# Side-chain changes in a minibinder against an Acinetobacter type 1 fimbrial protein

The target, a type 1 fimbrial protein from Acinetobacter: MNKLTLPTFSTLLLTLVCTNVFAVDGTITVNGVITDQTCTLQGLEGTVGMKDITVTLPTVSKSKFNTVGVNLVMELRNADGIGFCDAATSYAFRGIHLSAVSPTDLDADDKTLLVNKSADVSIKNPIFIRMYTRFNKRVDFSAPWETQEKTTIFRDGVRTIFAYGVGYVAKNWIVDAQNVQAVVNYTMHYN

The starting 63-residue minibinder: MTAKEYLEALRPMRVTVRLYDEDGELLGQETVNVYPKLLTPGQIAETIRQAADDAVEMAENSQ

Folding the sequences together gives this model.
């Protein structure tokens, strides 16, 4: 710790410190957040369930049949379903891609029609199900994400909500009594 | 608009287009929902035009 230790070491160390403290032209700040990257769907307003969502159409009589549907209303929730989807994930969210479970769940000629898979479906006069955007565009369940009609997404900075119309369809106006059931798959899409 | 206002705006009005022959027999029909608090008048008009086209197609396919 003699004549060479303190002044020489300190001078060299001070030179390195001075270089580190020397003026710079500016800074680049990088911020980031590691969040739960997936949100789940929760049904609202008569739409039931989380992830696996169920909507029930009104019972209609044969004599008063019409294509009146209901809204399938969904909200983005966090992964456990208790809170809202985080803002970053919600902002990135672009919608859901709807697809048939199997090829036999779509009508052979019209891919906007979901086949009634109920055990008592009328062979002669089957009822179909369609889904519609907020502008009443029919969803083609065979379309890829890029071209499939997409419903609008409401955001207010806290909640993220969207809705499809769901309704009965008869290819002809003769309607037989039958139960109606259809299932679709969905995939969440983000930027 | 708030989320509550948006959910209330999802209550539709229904429009039905019906086509009849000269004997009063129904040839075709289509019912659509419109959302007057969320759609412009032009969007509603286009929805109704599309419903009319669908009703005509149904009538043509039934003959």
């Amino acid at each position: 710790m003699n004549k060479l230790t303190l002044p020489t070491f300190s001078t060299l160390l001070l030179t390195l410190v001075c270089t580190n403290v020397f003026a710079v032209d500016g800074t680049i700040t990088v911020n980031g957040v590691i969040t739960d990257q997936t949100c789940t769907l929760q049904g609202l307003e008569g739409t039931v369930g989380m992830k696996d969502i169920t909507v029930t159409l009104p019972t209609v009589s044969k004599s008063k049949f019409n294509t009146v549907g209901v809204n399938l209303v969904m909200e983005l929730r966090n992964a456990d379903g208790i809170g809202f989807c985080d803002a970053a994930t919600s902002y990135a969210f672009r919608g859901i891609h709807l697809s048939a479970v199997s090829p036999t769940d779509l009508d052979a000629d019209d891919k906007t029609l979901l086949v009634n898979k109920s055990a008592d479906v009328s062979i002669k006069n089957p009822i179909f199900i369609r889904m519609y955007t907020r502008f009443n565009k029919r969803v083609d369940f065979s379309a890829p994400w890029e071209t499939q009609e997409k419903t609008t997404i409401f955001r207010d900075g806290v909640r993220t909500i969207f809705a499809y119309g769901v309704g009965y369809v008869a290819k002809n106006w003769i309607v037989d009594a039958q139960n109606v059931q259809a299932v679709v798959n969905y995939t969440m899409h983000y930027n | 608009m708030t989320a509550k206002e948006y959910l209330e705006a999802l209550r539709p009005m229904r429009v039905t287009v019906r086509l009849y022959d000269e004997d009063g027999e129904l040839l075709g029909q289509e019912t659509v929902n419109v959302y007057p608090k969320l759609l412009t008048p032009g969007q509603i008009a286009e929805t109704i035009r599309q419903a009319a086209d669908d009703a005509v197609e149904m009538a043509e396919n039934s003959q």

The binder's first helix lies on a hydrophobic patch of the target's strands, formed by Val73, Phe154, Ile161 and Ala163. Its second helix meets a target loop carrying Arg134, Phe135, Asn136 and Arg138, while target Asn71 offers hydrogen bonds.

All structures and changes in binding here are predictions rather than measurements. Each trial modifies the best design so far, the incumbent, and is compared with it.

## 1. A3L and Y6S

This pair ranks far worse. In the incumbent's first helix, Ala3 rests against target Phe154 and Arg159, and Tyr6 against target Phe154 and Ile161. The variant cannot be placed reliably. Serine probably leaves the patch uncovered, though leucine could also crowd its edge.

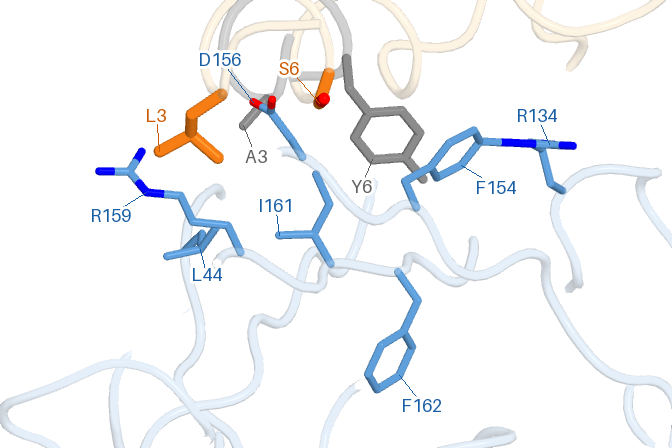
A3L and Y6S near target Phe154, Arg159 and Ile161, with old side chains gray, new ones orange and target residues blue. Throughout, dashed lines are the polar contacts of just the one model drawn; the text goes by what most predictions agree on, which may be fewer bonds.

## 2. A3V and L7F

With A3V and L7F, the design ranks about level, so the incumbent stays. Binder Val3 keeps alanine's partners, adds target Asp156 and Ile161, and makes a backbone hydrogen bond to Asp156. Binder Phe7 retains leucine's contact with target Ile161 and reaches Leu44 and Glu45. Extra contacts evidently need not improve predicted binding.

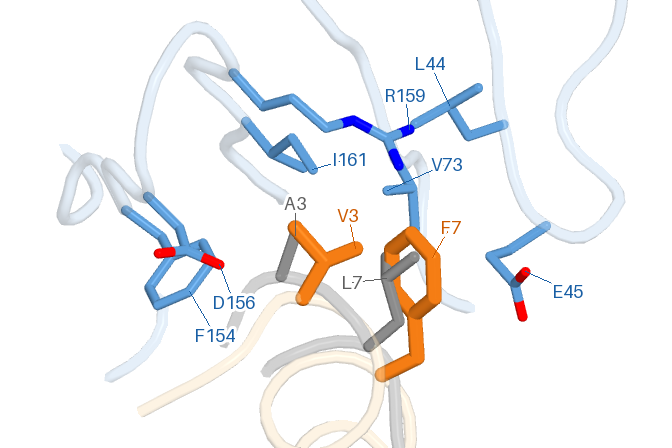
A3V and L7F beside target Leu44, Glu45, Asp156 and Ile161.

## 3. Y6W and L7F

Combining Y6W with L7F ranks worse. Binder Trp6 extends beyond tyrosine's partners to target Val73, Phe162 and Ala163, and binder Phe7 again reaches Leu44 and Glu45. However, binder Ala3 loses target Phe154, and binder Leu10 loses target Val73. The larger rings may keep the rest of the helix from settling.

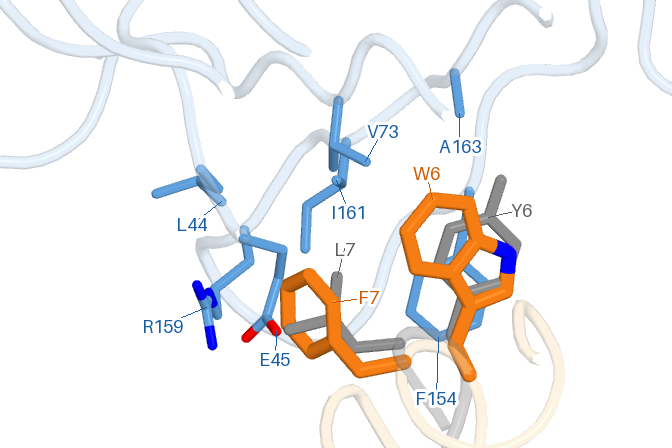
Y6W and L7F among target Val73, Phe154, Ile161 and Ala163.

## 4. L7P and L38A

These substitutions rank far worse. Binder Leu7 normally touches target Ile161, while Leu38, in a binder loop, has no consistent partner. No dependable complex emerges. Proline inside the first helix is the natural suspect, since it breaks helical hydrogen bonding, but its effect is not isolated.

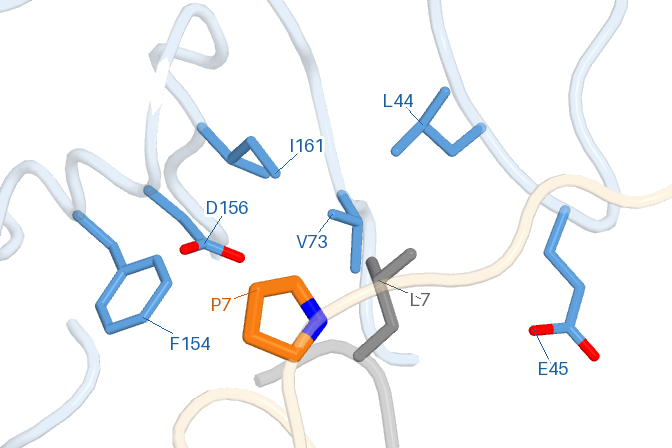
L7P near target Leu44, Glu45 and Ile161.

## 5. L27W and L39K

The L27W and L39K variant ranks worse. Position 27, on the binder's second strand, only grazes target Trp173 either way. In the binder's loop, Lys39 trades leucine's packing against target Phe135 for a hydrogen bond to the backbone of target Arg134. Binder Gln43 also loses Phe135, so uncovering that ring may outweigh the contacts gained elsewhere.

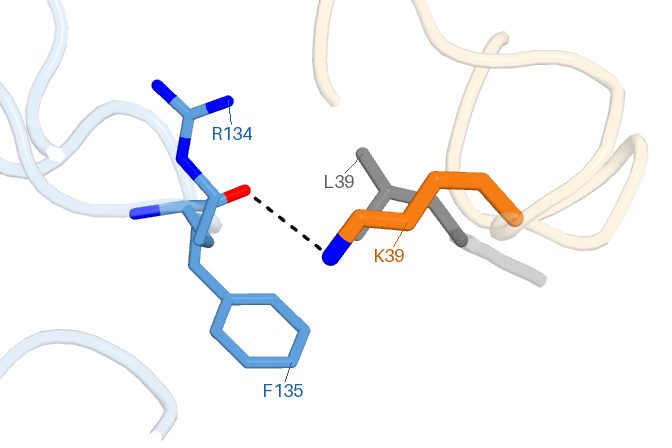
L39K beside target Arg134 and Phe135.

## 6. Y6H and N33F

Together, Y6H and N33F rank far worse. The incumbent's Tyr6 covers target Phe154 and Ile161, and its second-strand Asn33 makes a backbone hydrogen bond to target Asn136. The variant's placement is uncertain. Smaller, more polar histidine may suit the patch poorly, but either substitution could be responsible.

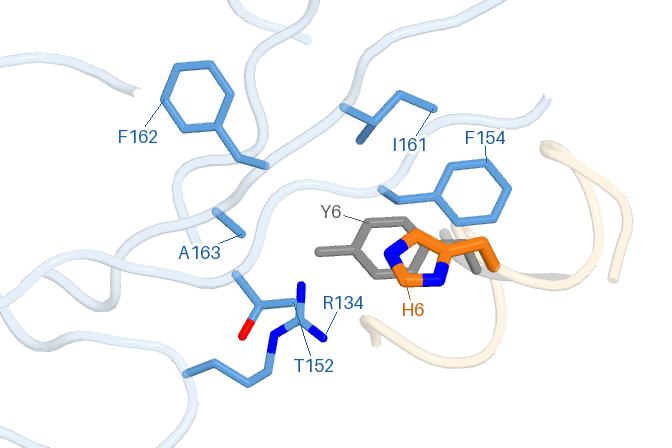
Y6H facing target Phe154 and Ile161.

## 7. Y6F and R14P

Y6F with R14P ranks about the same and is not kept. Binder Phe6 holds target Phe154 and Ile161 as tyrosine does, suggesting that the ring matters more than the hydroxyl. On the binder's first strand, Pro14 settles against target Val68, which arginine only brushes.

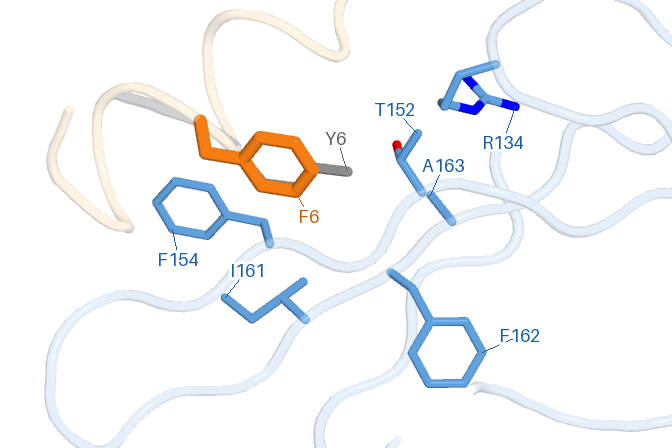
Y6F alongside target Phe154 and Ile161.

## 8. Q43D and T47V

This design ranks better and becomes the incumbent, carrying Q43D and T47V forward. Both lie in the binder's second helix. Asp43 touches target Phe135 as glutamine does, while position 47 shifts from target Asn136 to Phe135. Replacing threonine's hydroxyl with a methyl plausibly gives the ring a better nonpolar neighbour, though the gain belongs to the pair.

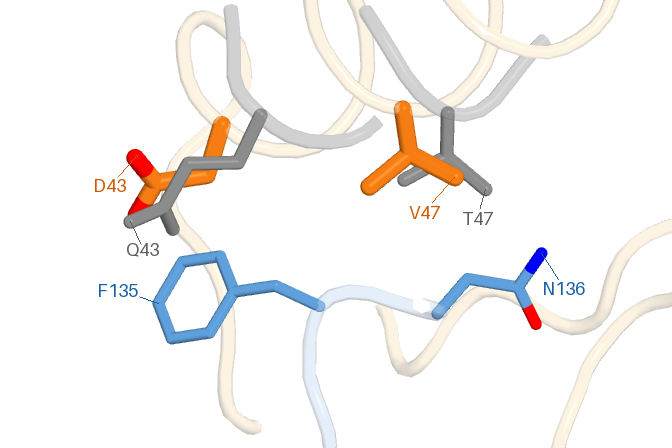
T47V and Q43D next to target Phe135 and Asn136.

## 9. T2E and A3D

Adding T2E and A3D ranks far worse than the new incumbent. Thr2, just before the binder's first helix, skims target Phe154 and Asp156, and binder Ala3 meets target Phe154 and Arg159. The variant has no trustworthy fit. Its new carboxylates may be repelled by Asp156 or costly to bury against Phe154.

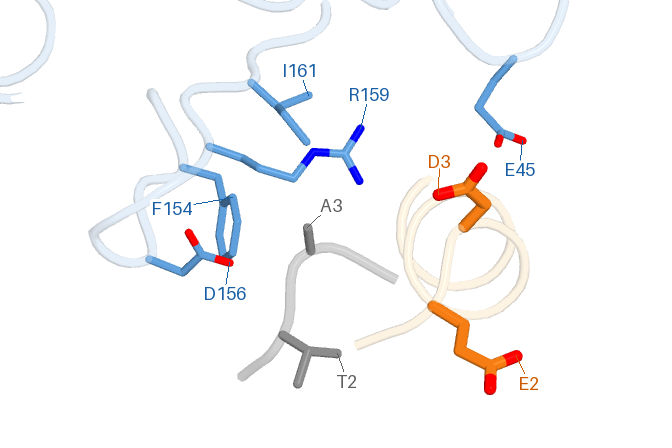
A3D and T2E, laid onto the earlier design's pose, near target Phe154, Asp156 and Arg159.

## 10. A3V and R14P

A3V with R14P ranks better, and both join the incumbent. Binder Val3 again adds target Ile161 and Asp156, including the backbone hydrogen bond, and binder Pro14 firms up a glancing contact with target Val68. Binder Leu7 loses Ile161.

Compact nonpolar side chains seem to fit both spots. Still, each substitution appears earlier in a neutral pair, and with partners and background both changed, neither can take sole credit.

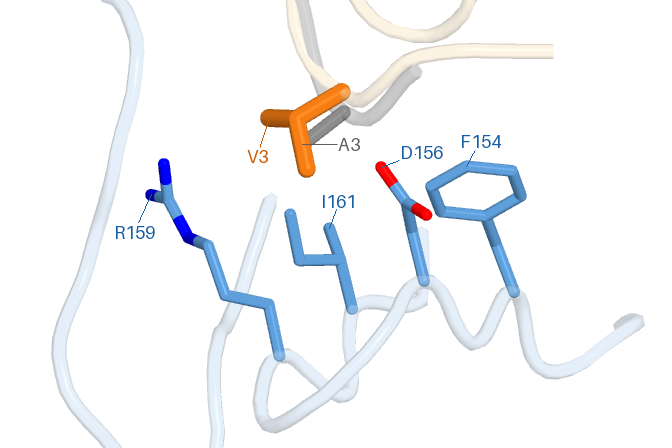
A3V among target Phe154, Asp156, Arg159 and Ile161.

## 11. M1L and E30Y

With M1L and E30Y, the design ranks worse. At the binder's N-terminus, leucine touches target Phe154 just as methionine does. The incumbent's second-strand Glu30 forms a salt bridge with target Arg138, whereas Tyr30 hydrogen-bonds to target Tyr132. Giving up the charge pair is the likelier cost.

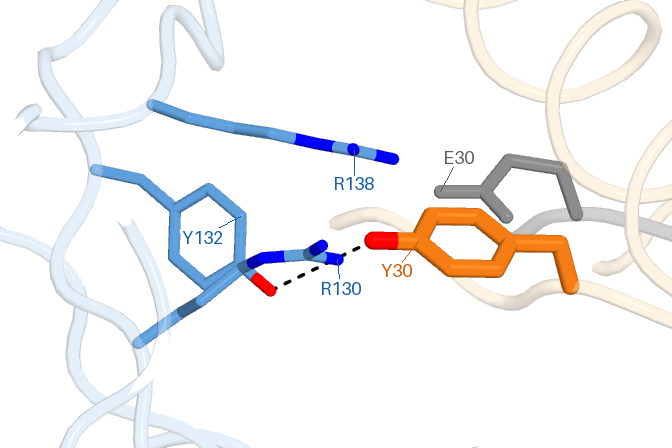
E30Y near target Arg130, Tyr132 and Arg138.

## 12. V3P and E30Q

This combination ranks far worse. Binder Pro3 keeps valine's neighbours and adds target Arg155, but the backbone hydrogen bond to target Asp156 disappears, consistent with proline's missing amide hydrogen. Binder Gln30 exchanges the salt bridge for a hydrogen bond to target Thr67. Binder Tyr6 and Leu7 gain contacts while Leu10 leaves target Val73 and Ala163, suggesting a shifted helix.

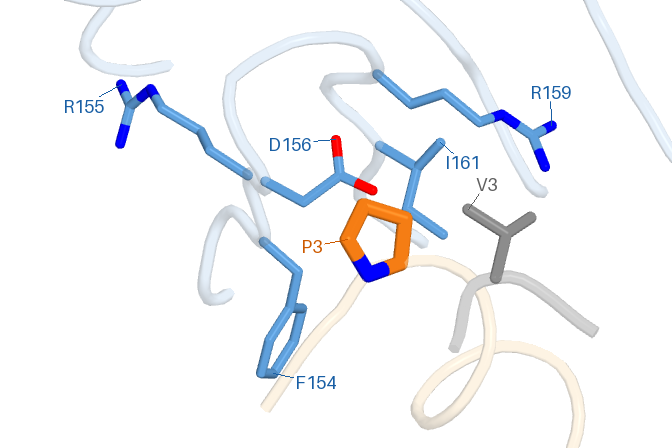
V3P beside target Phe154, Arg155 and Asp156.

## 13. V3H and L10H

V3H plus L10H ranks far worse. Both first-helix positions keep their backbone hydrogen bonds, and binder His3 adds hydrogen bonds to target Asp156 and Arg159. Yet it loses target Phe154 and Ile161, while binder His10 loses target Val73 and Arg134. Polar bonds apparently cannot replace this packing.

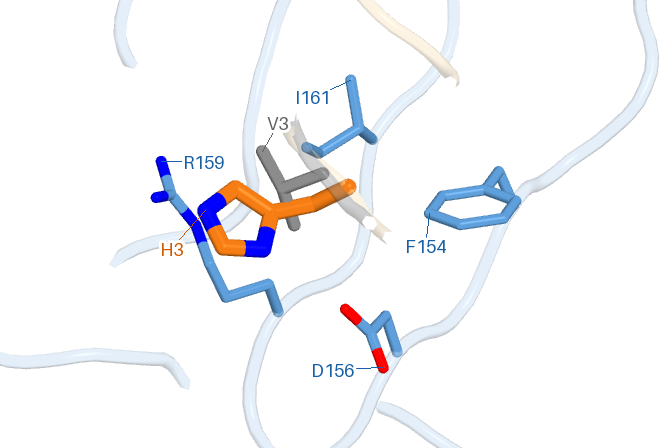
V3H with target Phe154, Asp156, Arg159 and Ile161.

## 14. V3P and L39W

Pairing V3P with L39W ranks far worse. Binder Trp39 keeps target Phe135 and adds Arg134, but binder Pro3 again lacks the bond to target Asp156. Binder Leu10 also loses target Val73 and its backbone bond to target Asn71. The resemblance to trial 12 points toward proline, without clearing tryptophan.

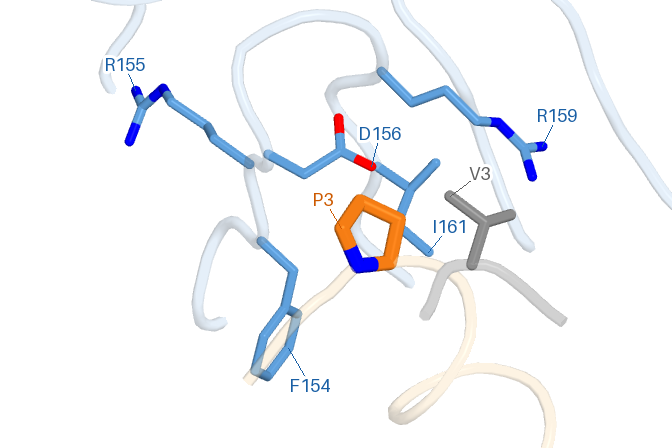
V3P near target Arg155, Asp156 and Arg159.

## 15. L10M and Y35G

The L10M and Y35G design ranks far worse. The incumbent's Leu10 nestles among target Val73, Arg134 and Ala163, and its loop residue Tyr35 lies against target Arg134, hydrogen-bonding to it and Asn71. The variant yields no reliable arrangement. Glycine removes the whole side chain and may loosen the loop, while methionine's share is unknown.

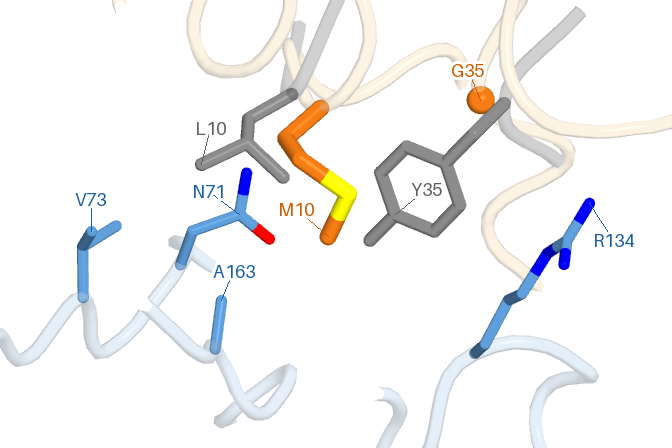
L10M and Y35G around target Asn71, Val73, Arg134 and Ala163.

## 16. Y6E and N33K

Y6E with N33K ranks far worse. In the incumbent, Tyr6 covers target Phe154 and Ile161, and Asn33 now hydrogen-bonds to the backbone of target Val68. The variant's contacts cannot be assigned with confidence. A charge on the hydrophobic patch is probably costly, and lysine may contribute.

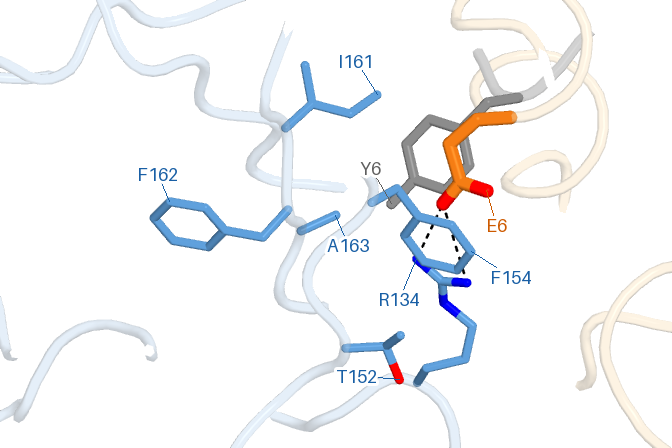
Y6E facing target Phe154 and Ile161.

## What this target wants from a binder

The best design comes from trial 10, carries A3V, R14P, Q43D and T47V, and ranks far better than the start, with a confidently predicted interface.

Its sequence: MTVKEYLEALRPMPVTVRLYDEDGELLGQETVNVYPKLLTPGDIAEVIRQAADDAVEMAENSQ

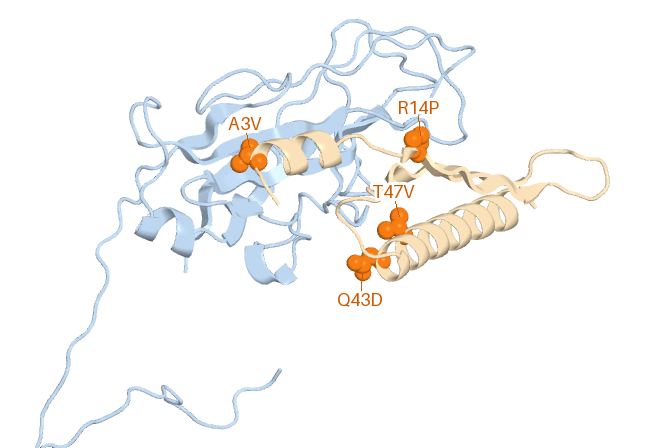
The final complex, with the target pale blue, the binder pale orange and side chains that differ from the start as orange spheres.

The predictions favor a nonpolar face on the binder's first helix. That means a compact residue such as valine at 3, with its backbone able to bond to target Asp156, tyrosine or phenylalanine at 6 over target Phe154 and Ile161, and leucine at 10 against target Val73 and Ala163.

They also favor covering target Phe135, here with binder Leu39 and Val47 alongside Asp43. Binder Pro14 rests on target Val68, binder Tyr35 bonds to target Asn71 and Arg134, and the binder's acidic Glu30 and Asp54 pair with target Arg138.

Because substitutions come in pairs, individual warnings are inferences. The predictions disfavor proline in the first helix, polar or charged residues at binder positions 3, 6 and 10, tryptophan at 6, glycine at 35, lysine at 39 and losing the acid at 30. Added contacts seem to offer little when they displace these anchors.